Designing a minibinder against a stress-response A/B barrel protein

The target is a stress-response A/B barrel domain-containing protein from Pseudomonadota. Its site consists mostly of loops, with some helix and strand, and mixes hydrophobic side chains with charged ones.

Target sequence: MFRHIVLTRFKPDVSEAQIAQLYDRLSALIDRHPGARGFLGGRSTSREQMERGFLHGFTIDFDDWTALQAYADDPDHRALSAELVESAIGGRDGLIVLDIEVPGQDDPAKP

Starting binder, 75 residues: LPRLPGLTPEQQAELERLVAEPDPAYEEAVRRDPSLASAYGNPRELYQVLAQYDSAELQAEAFEAYLEYRRRVAQ

The structures and binding outcomes here are all predictions, with no experimental affinity measurements behind them. Each step changes the best design so far, and only improvements are carried forward.

Q: What does Ala39Leu, in a binder loop, do to the starting design?

A: It gives a better predicted binder. Alanine touches the target's Glu16 and hydrogen-bonds through its backbone to Arg43. Leucine keeps both contacts and reaches the target's Phe10 and Ile19. That hydrophobic packing probably outweighs the losses nearby: binder Ser38's hydrogen bond to target Pro12 and binder Tyr40's contact with target Lys11. Leu39 is kept.

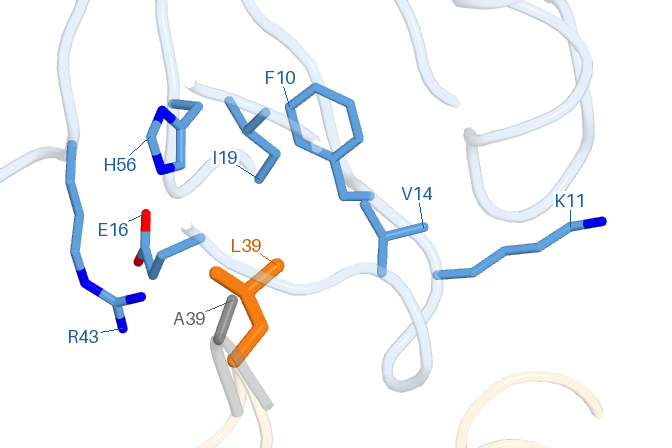
Ala39Leu is shown with the old side chain gray, the new one orange, and target residues, including Phe10, Glu16, Ile19 and Arg43, blue. Here and below, any dashes link polar atoms that lie close in one sampled model; the text counts only contacts that most of the models share.

Q: How does Tyr66Phe, in the binder's fourth helix, fare?

A: The variant is a poorer predicted binder. Tyrosine rests against the target's Pro12. Phenylalanine lacks only the hydroxyl, but no hydrogen bond is seen for that group, so the contacts leave the loss unexplained.

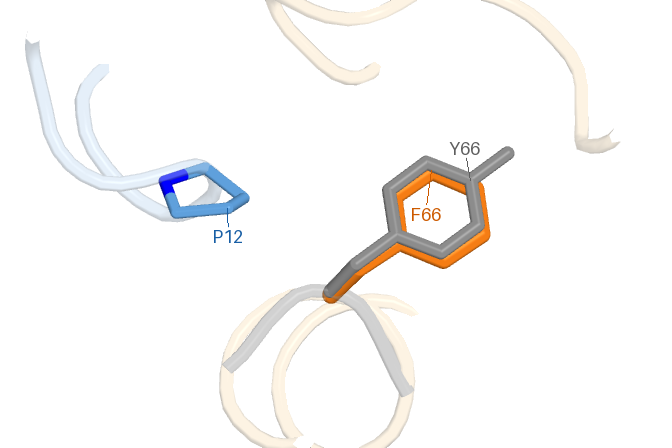
Tyr66Phe is shown with the target's Pro12.

Q: What follows from Leu58Glu in the same helix?

A: A poorer predicted binder results. Leucine lies against the target's Ile89, and a charge may be costly beside that hydrophobic side chain. The new complex cannot be modelled reliably, so glutamate's contacts are unknown.

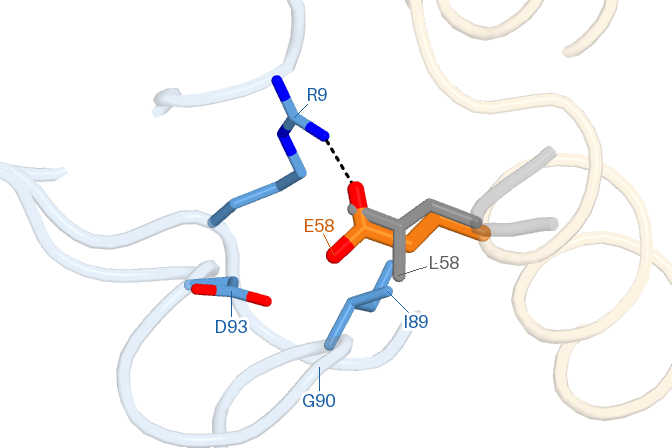
Leu58Glu appears with the target's Arg9, Ile89 and Asp93.

Q: What happens when the loop substitutions Ser38Gly and Asn42Met join Gln52Asn in the third helix?

A: Together they make a far poorer predicted binder. Ser38 only grazes target Pro12 and Asn42 has no steady partner, whereas Gln52 hydrogen-bonds to the backbone of target Glu51 and Arg52. Asparagine may be too short for this, and glycine may loosen the loop, but their effects cannot be separated.

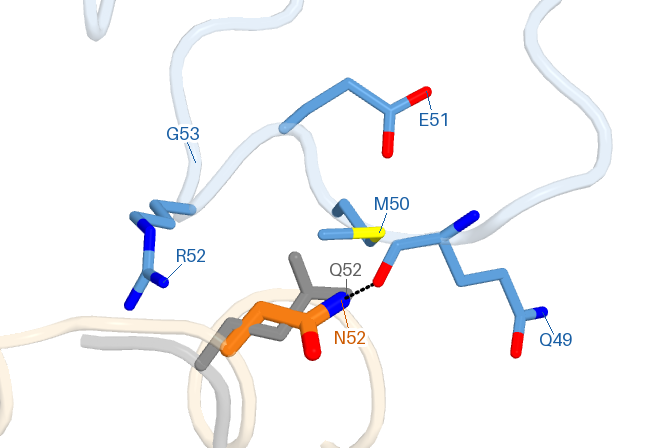
Gln52Asn is shown with the target's Gln49 through Gly53.

Q: How does Leu39Arg in the loop compare with the best design so far?

A: It is a far poorer predicted binder. Arginine's placement is uncertain, but its charge probably suits the target's Phe10 and Ile19 badly, even with Glu16 nearby.

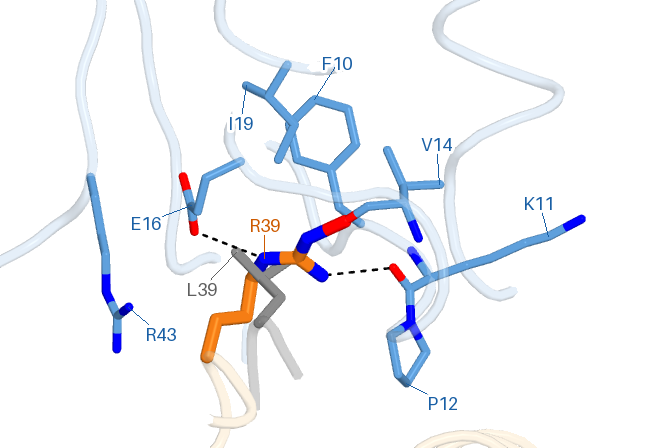
Leu39Arg appears with the target's Phe10, Glu16, Ile19 and Arg43.

Q: And Leu39Val?

A: This is a poorer predicted binder. Valine is hydrophobic but shorter, and may not reach the target's Phe10 and Ile19 as leucine does.

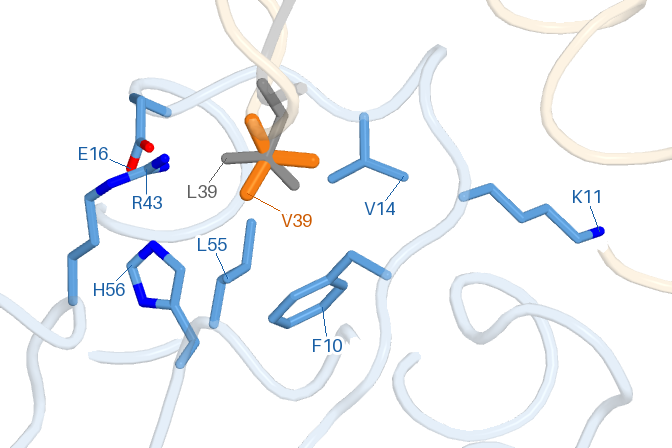
Leu39Val is shown with the target's Phe10, Glu16 and Arg43.

Q: What does Tyr66Trp do in the fourth helix?

A: It yields a poorer predicted binder. The larger ring may fit less well against the target's Pro12. Since phenylalanine also falls short of tyrosine, being aromatic seems insufficient here.

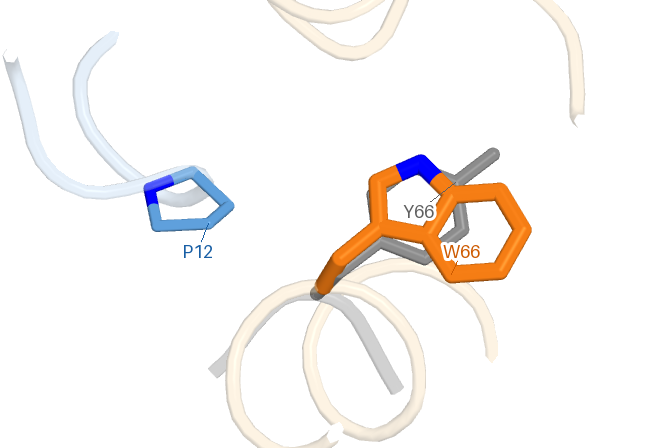
Tyr66Trp appears with the target's Pro12.

Q: How do Leu58Phe, Glu61Lys and Ala62Ser fare together in that helix?

A: The combination is a poorer predicted binder. All three original residues touch the target's Ile89. Added bulk, a reversed charge or a new hydroxyl could each disturb that packing, and this step isolates none of them.

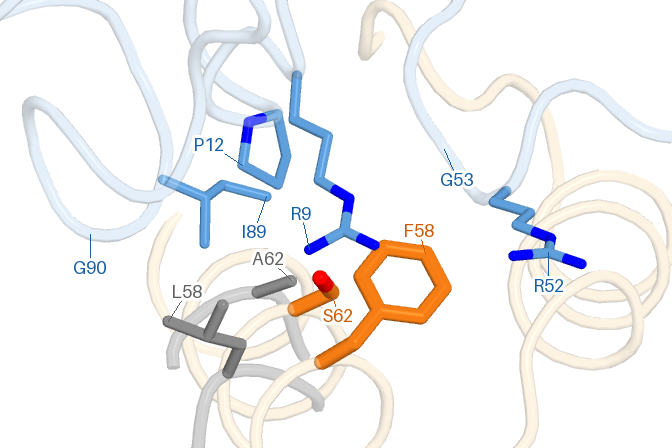
Leu58Phe and Ala62Ser are shown with the target's Arg9, Pro12 and Ile89.

Q: Back in the loop, what comes of Leu39Lys?

A: The design becomes a far poorer predicted binder. As with arginine, a positive side chain replaces leucine, which suggests that the patch formed by the target's Phe10 and Ile19 needs a nonpolar partner.

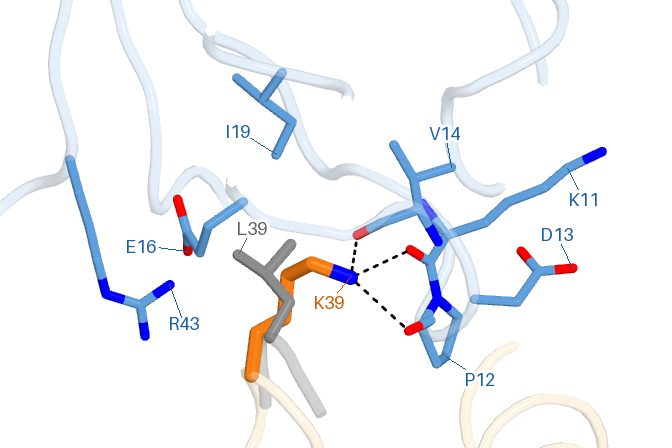
Leu39Lys appears with the target's Glu16, Ile19 and Arg43.

Q: What about Tyr40His, the next residue in the loop?

A: It makes a poorer predicted binder. Tyrosine hydrogen-bonds to the backbone of the target's Phe10 and leans on Pro12. Histidine can form hydrogen bonds too, but may lack the reach to do both jobs.

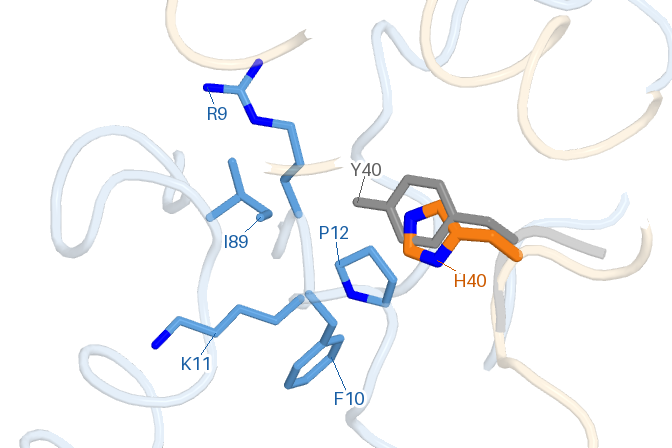
Tyr40His is shown with the target's Arg9, Phe10 and Pro12.

Q: What results from Leu39Tyr in the loop with Glu61Thr and Ala62Val in the fourth helix?

A: The result is a poorer predicted binder. This step alters both the leucine beside target Phe10 and Ile19 and the helix face against target Ile89. Threonine and valine branch near the backbone, which helices tend to disfavor, but no single substitution can be blamed.

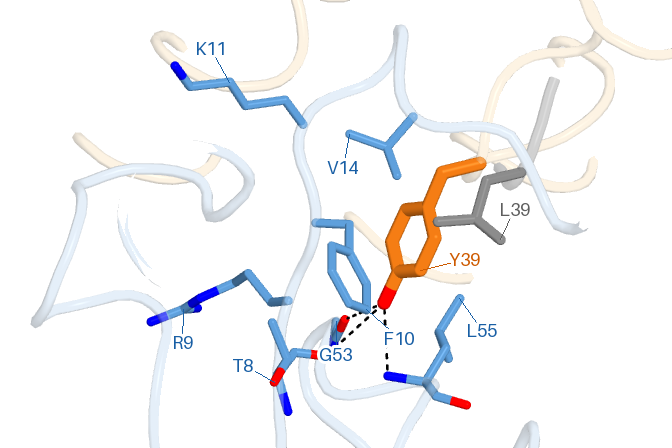
Leu39Tyr appears with the target's Phe10, Val14 and Leu55.

Q: How does the loop respond to Leu39Trp?

A: Tryptophan gives a poorer predicted binder. Its broad, rigid rings may fit the space by the target's Phe10, Glu16 and Ile19 less well than leucine, though no dependable structure confirms this.

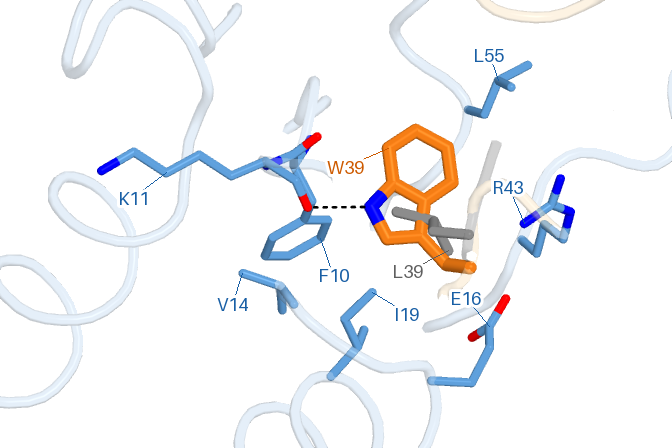
Leu39Trp is shown with the target's Phe10, Glu16 and Ile19.

Q: And Leu39Phe?

A: This one is a far poorer predicted binder. Shape appears to matter as well as hydrophobicity beside the target's Phe10 and Ile19. The contacts do not explain why phenylalanine fares worse than the larger tryptophan.

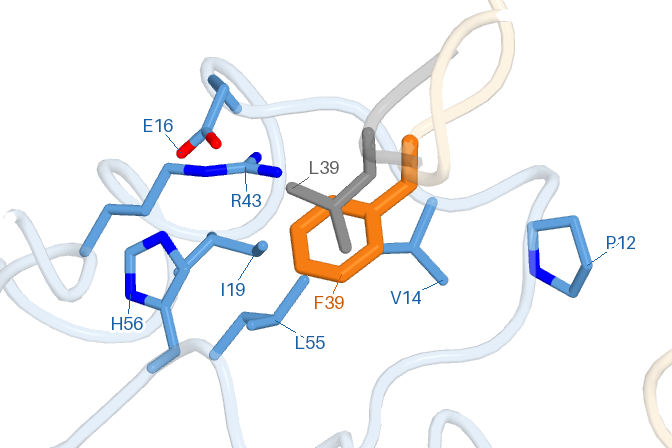
Leu39Phe appears with the target's Glu16, Ile19 and Arg43.

Q: What is the effect of Ala62Ile in the fourth helix?

A: It produces a poorer predicted binder. Alanine's methyl group already touches the target's Ile89, so isoleucine may crowd a close fit.

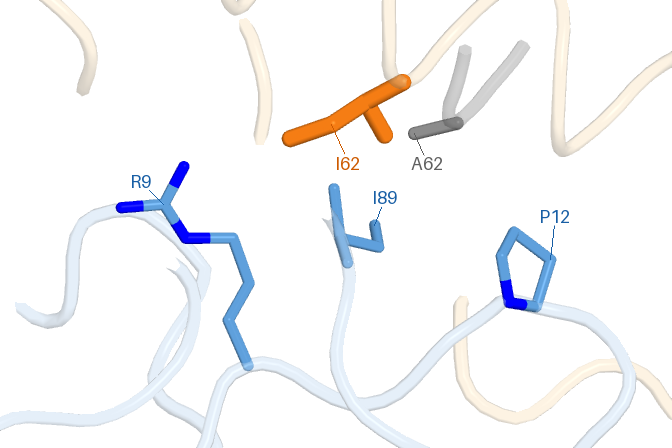
Ala62Ile is shown with the target's Arg9, Pro12 and Ile89.

Q: What does Tyr40Glu do in the loop?

A: The variant is a poorer predicted binder. Glutamate has no ring to lay against the target's Pro12 and, when charged, cannot donate a hydrogen bond, so it probably cannot reproduce tyrosine's link to the Phe10 backbone.

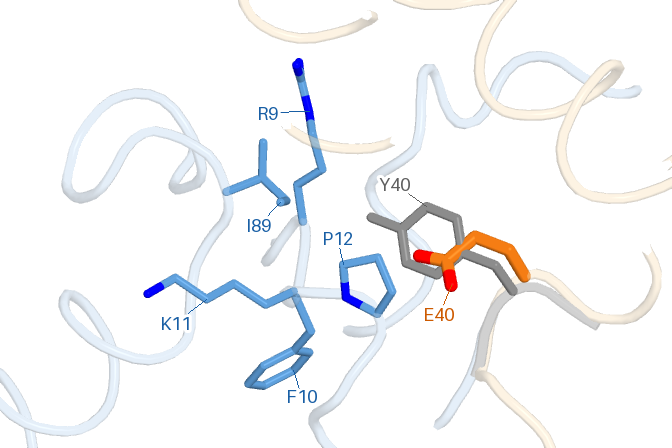
Tyr40Glu appears with the target's Arg9, Phe10 and Pro12.

Q: How does Leu58Gln fare in the fourth helix?

A: It is a better predicted binder. Glutamine preserves leucine's contact with the target's Ile89 and adds a hydrogen bond to Arg9, while binder Ser38 regains its bond to the target's Pro12 backbone. Given glutamate's earlier result, this spot seems to suit a polar but neutral group. Gln58 joins Leu39 in the best design so far.

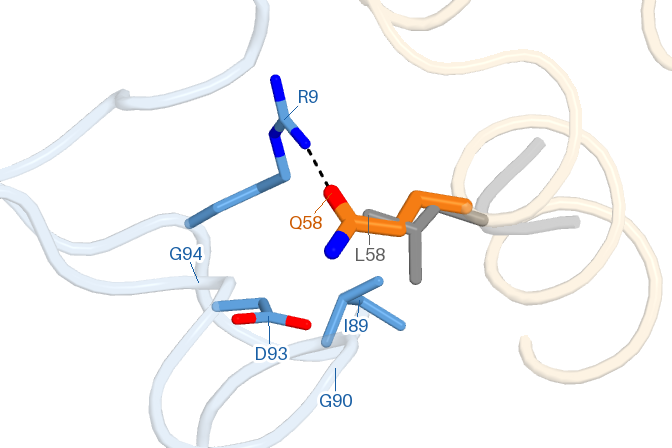
Leu58Gln is shown with the target's Arg9, Ile89 and Asp93.

Q: What follows from Gln48Arg in the third helix?

A: Predicted binding is about the same. Neither side chain makes steady contact with the target, which probably explains the indifference. The substitution is not kept at this step.

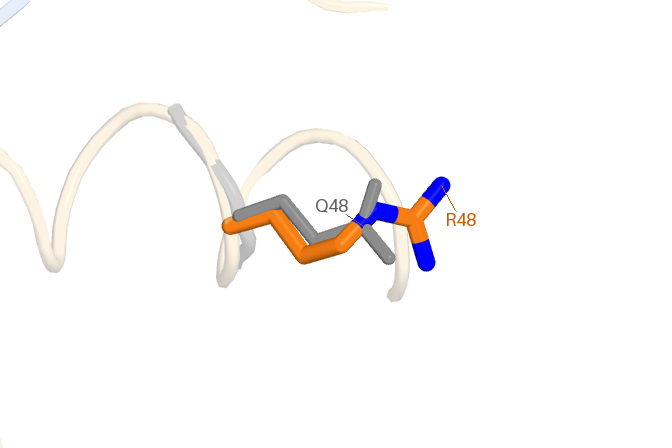
Gln48Arg appears with no target residue close enough to be drawn.

Q: What comes of Tyr40Gln in the loop?

A: A far poorer predicted binder emerges. Like histidine and glutamate, glutamine probably cannot match tyrosine's combination of packing at target Pro12 and bonding to the Phe10 backbone. Why it costs more than they do is unclear.

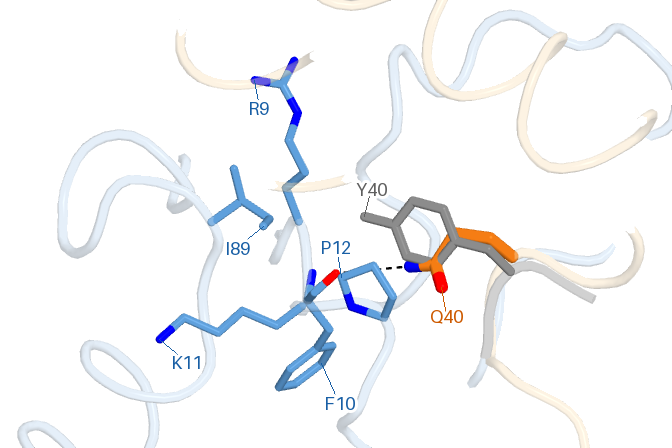
Tyr40Gln is shown with the target's Arg9, Phe10 and Pro12.

Q: What happens when Gln48Arg in the third helix accompanies Ala65Ile and Tyr69His in the fourth?

A: The design is a far better predicted binder, and all three are kept. Where Ala65 touches only the target's Pro12, isoleucine spans Lys11, Pro12 and Asp13. His69 retains tyrosine's contact with target Asp13, and Arg48 still has no steady partner. Binder Tyr40 also gains contact with target Leu55, and binder Ala62 with target Pro12. Since Gln48Arg alone changes little, the gain probably comes from the other two. Isoleucine's wider packing is a plausible cause, but its share cannot be separated from histidine's.

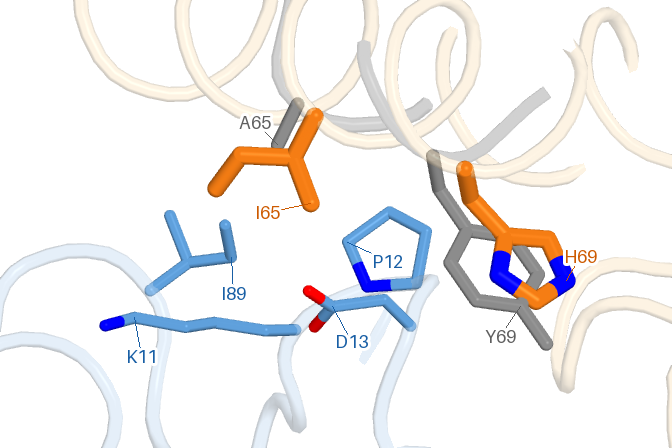
Ala65Ile and Tyr69His appear with the target's Lys11, Pro12 and Asp13.

The best design overall carries Ala39Leu, Gln48Arg, Leu58Gln, Ala65Ile and Tyr69His. It is a far better predicted binder than the start, and its interface is modelled with confidence.

Final sequence: LPRLPGLTPEQQAELERLVAEPDPAYEEAVRRDPSLASLYGNPRELYRVLAQYDSAEQQAEAFEIYLEHRRRVAQ

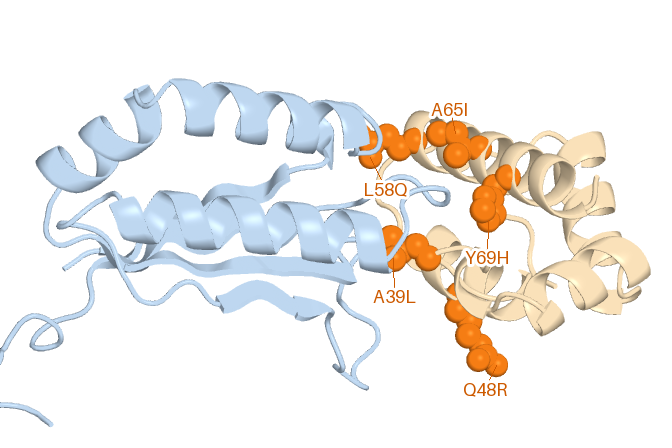
The final complex shows the target in pale blue, the binder in pale orange and the changed side chains as orange spheres.

The predictions favor a binder that surrounds the target's loop from Arg9 to Asp13 and covers the hydrophobic residues nearby. In the binder's loop, they favor leucine at 39 against target Phe10 and Ile19, and tyrosine at 40 bonding to the Phe10 backbone. In the fourth helix, they favor neutral, polar glutamine at 58 by target Arg9 and Ile89, small alanine at 62, tyrosine at 66 against target Pro12, and Ile65 with His69 along target Lys11 to Asp13.

The modelled interface also includes binder Gln52's hydrogen bonds to the target backbone and binder Asp54's salt bridge with target Arg9, though neither is tested alone. The predictions disfavor positive, aromatic or shorter side chains at 39, smaller polar replacements at 40, negative charge at 58, bulk at 62, and phenylalanine or tryptophan at 66.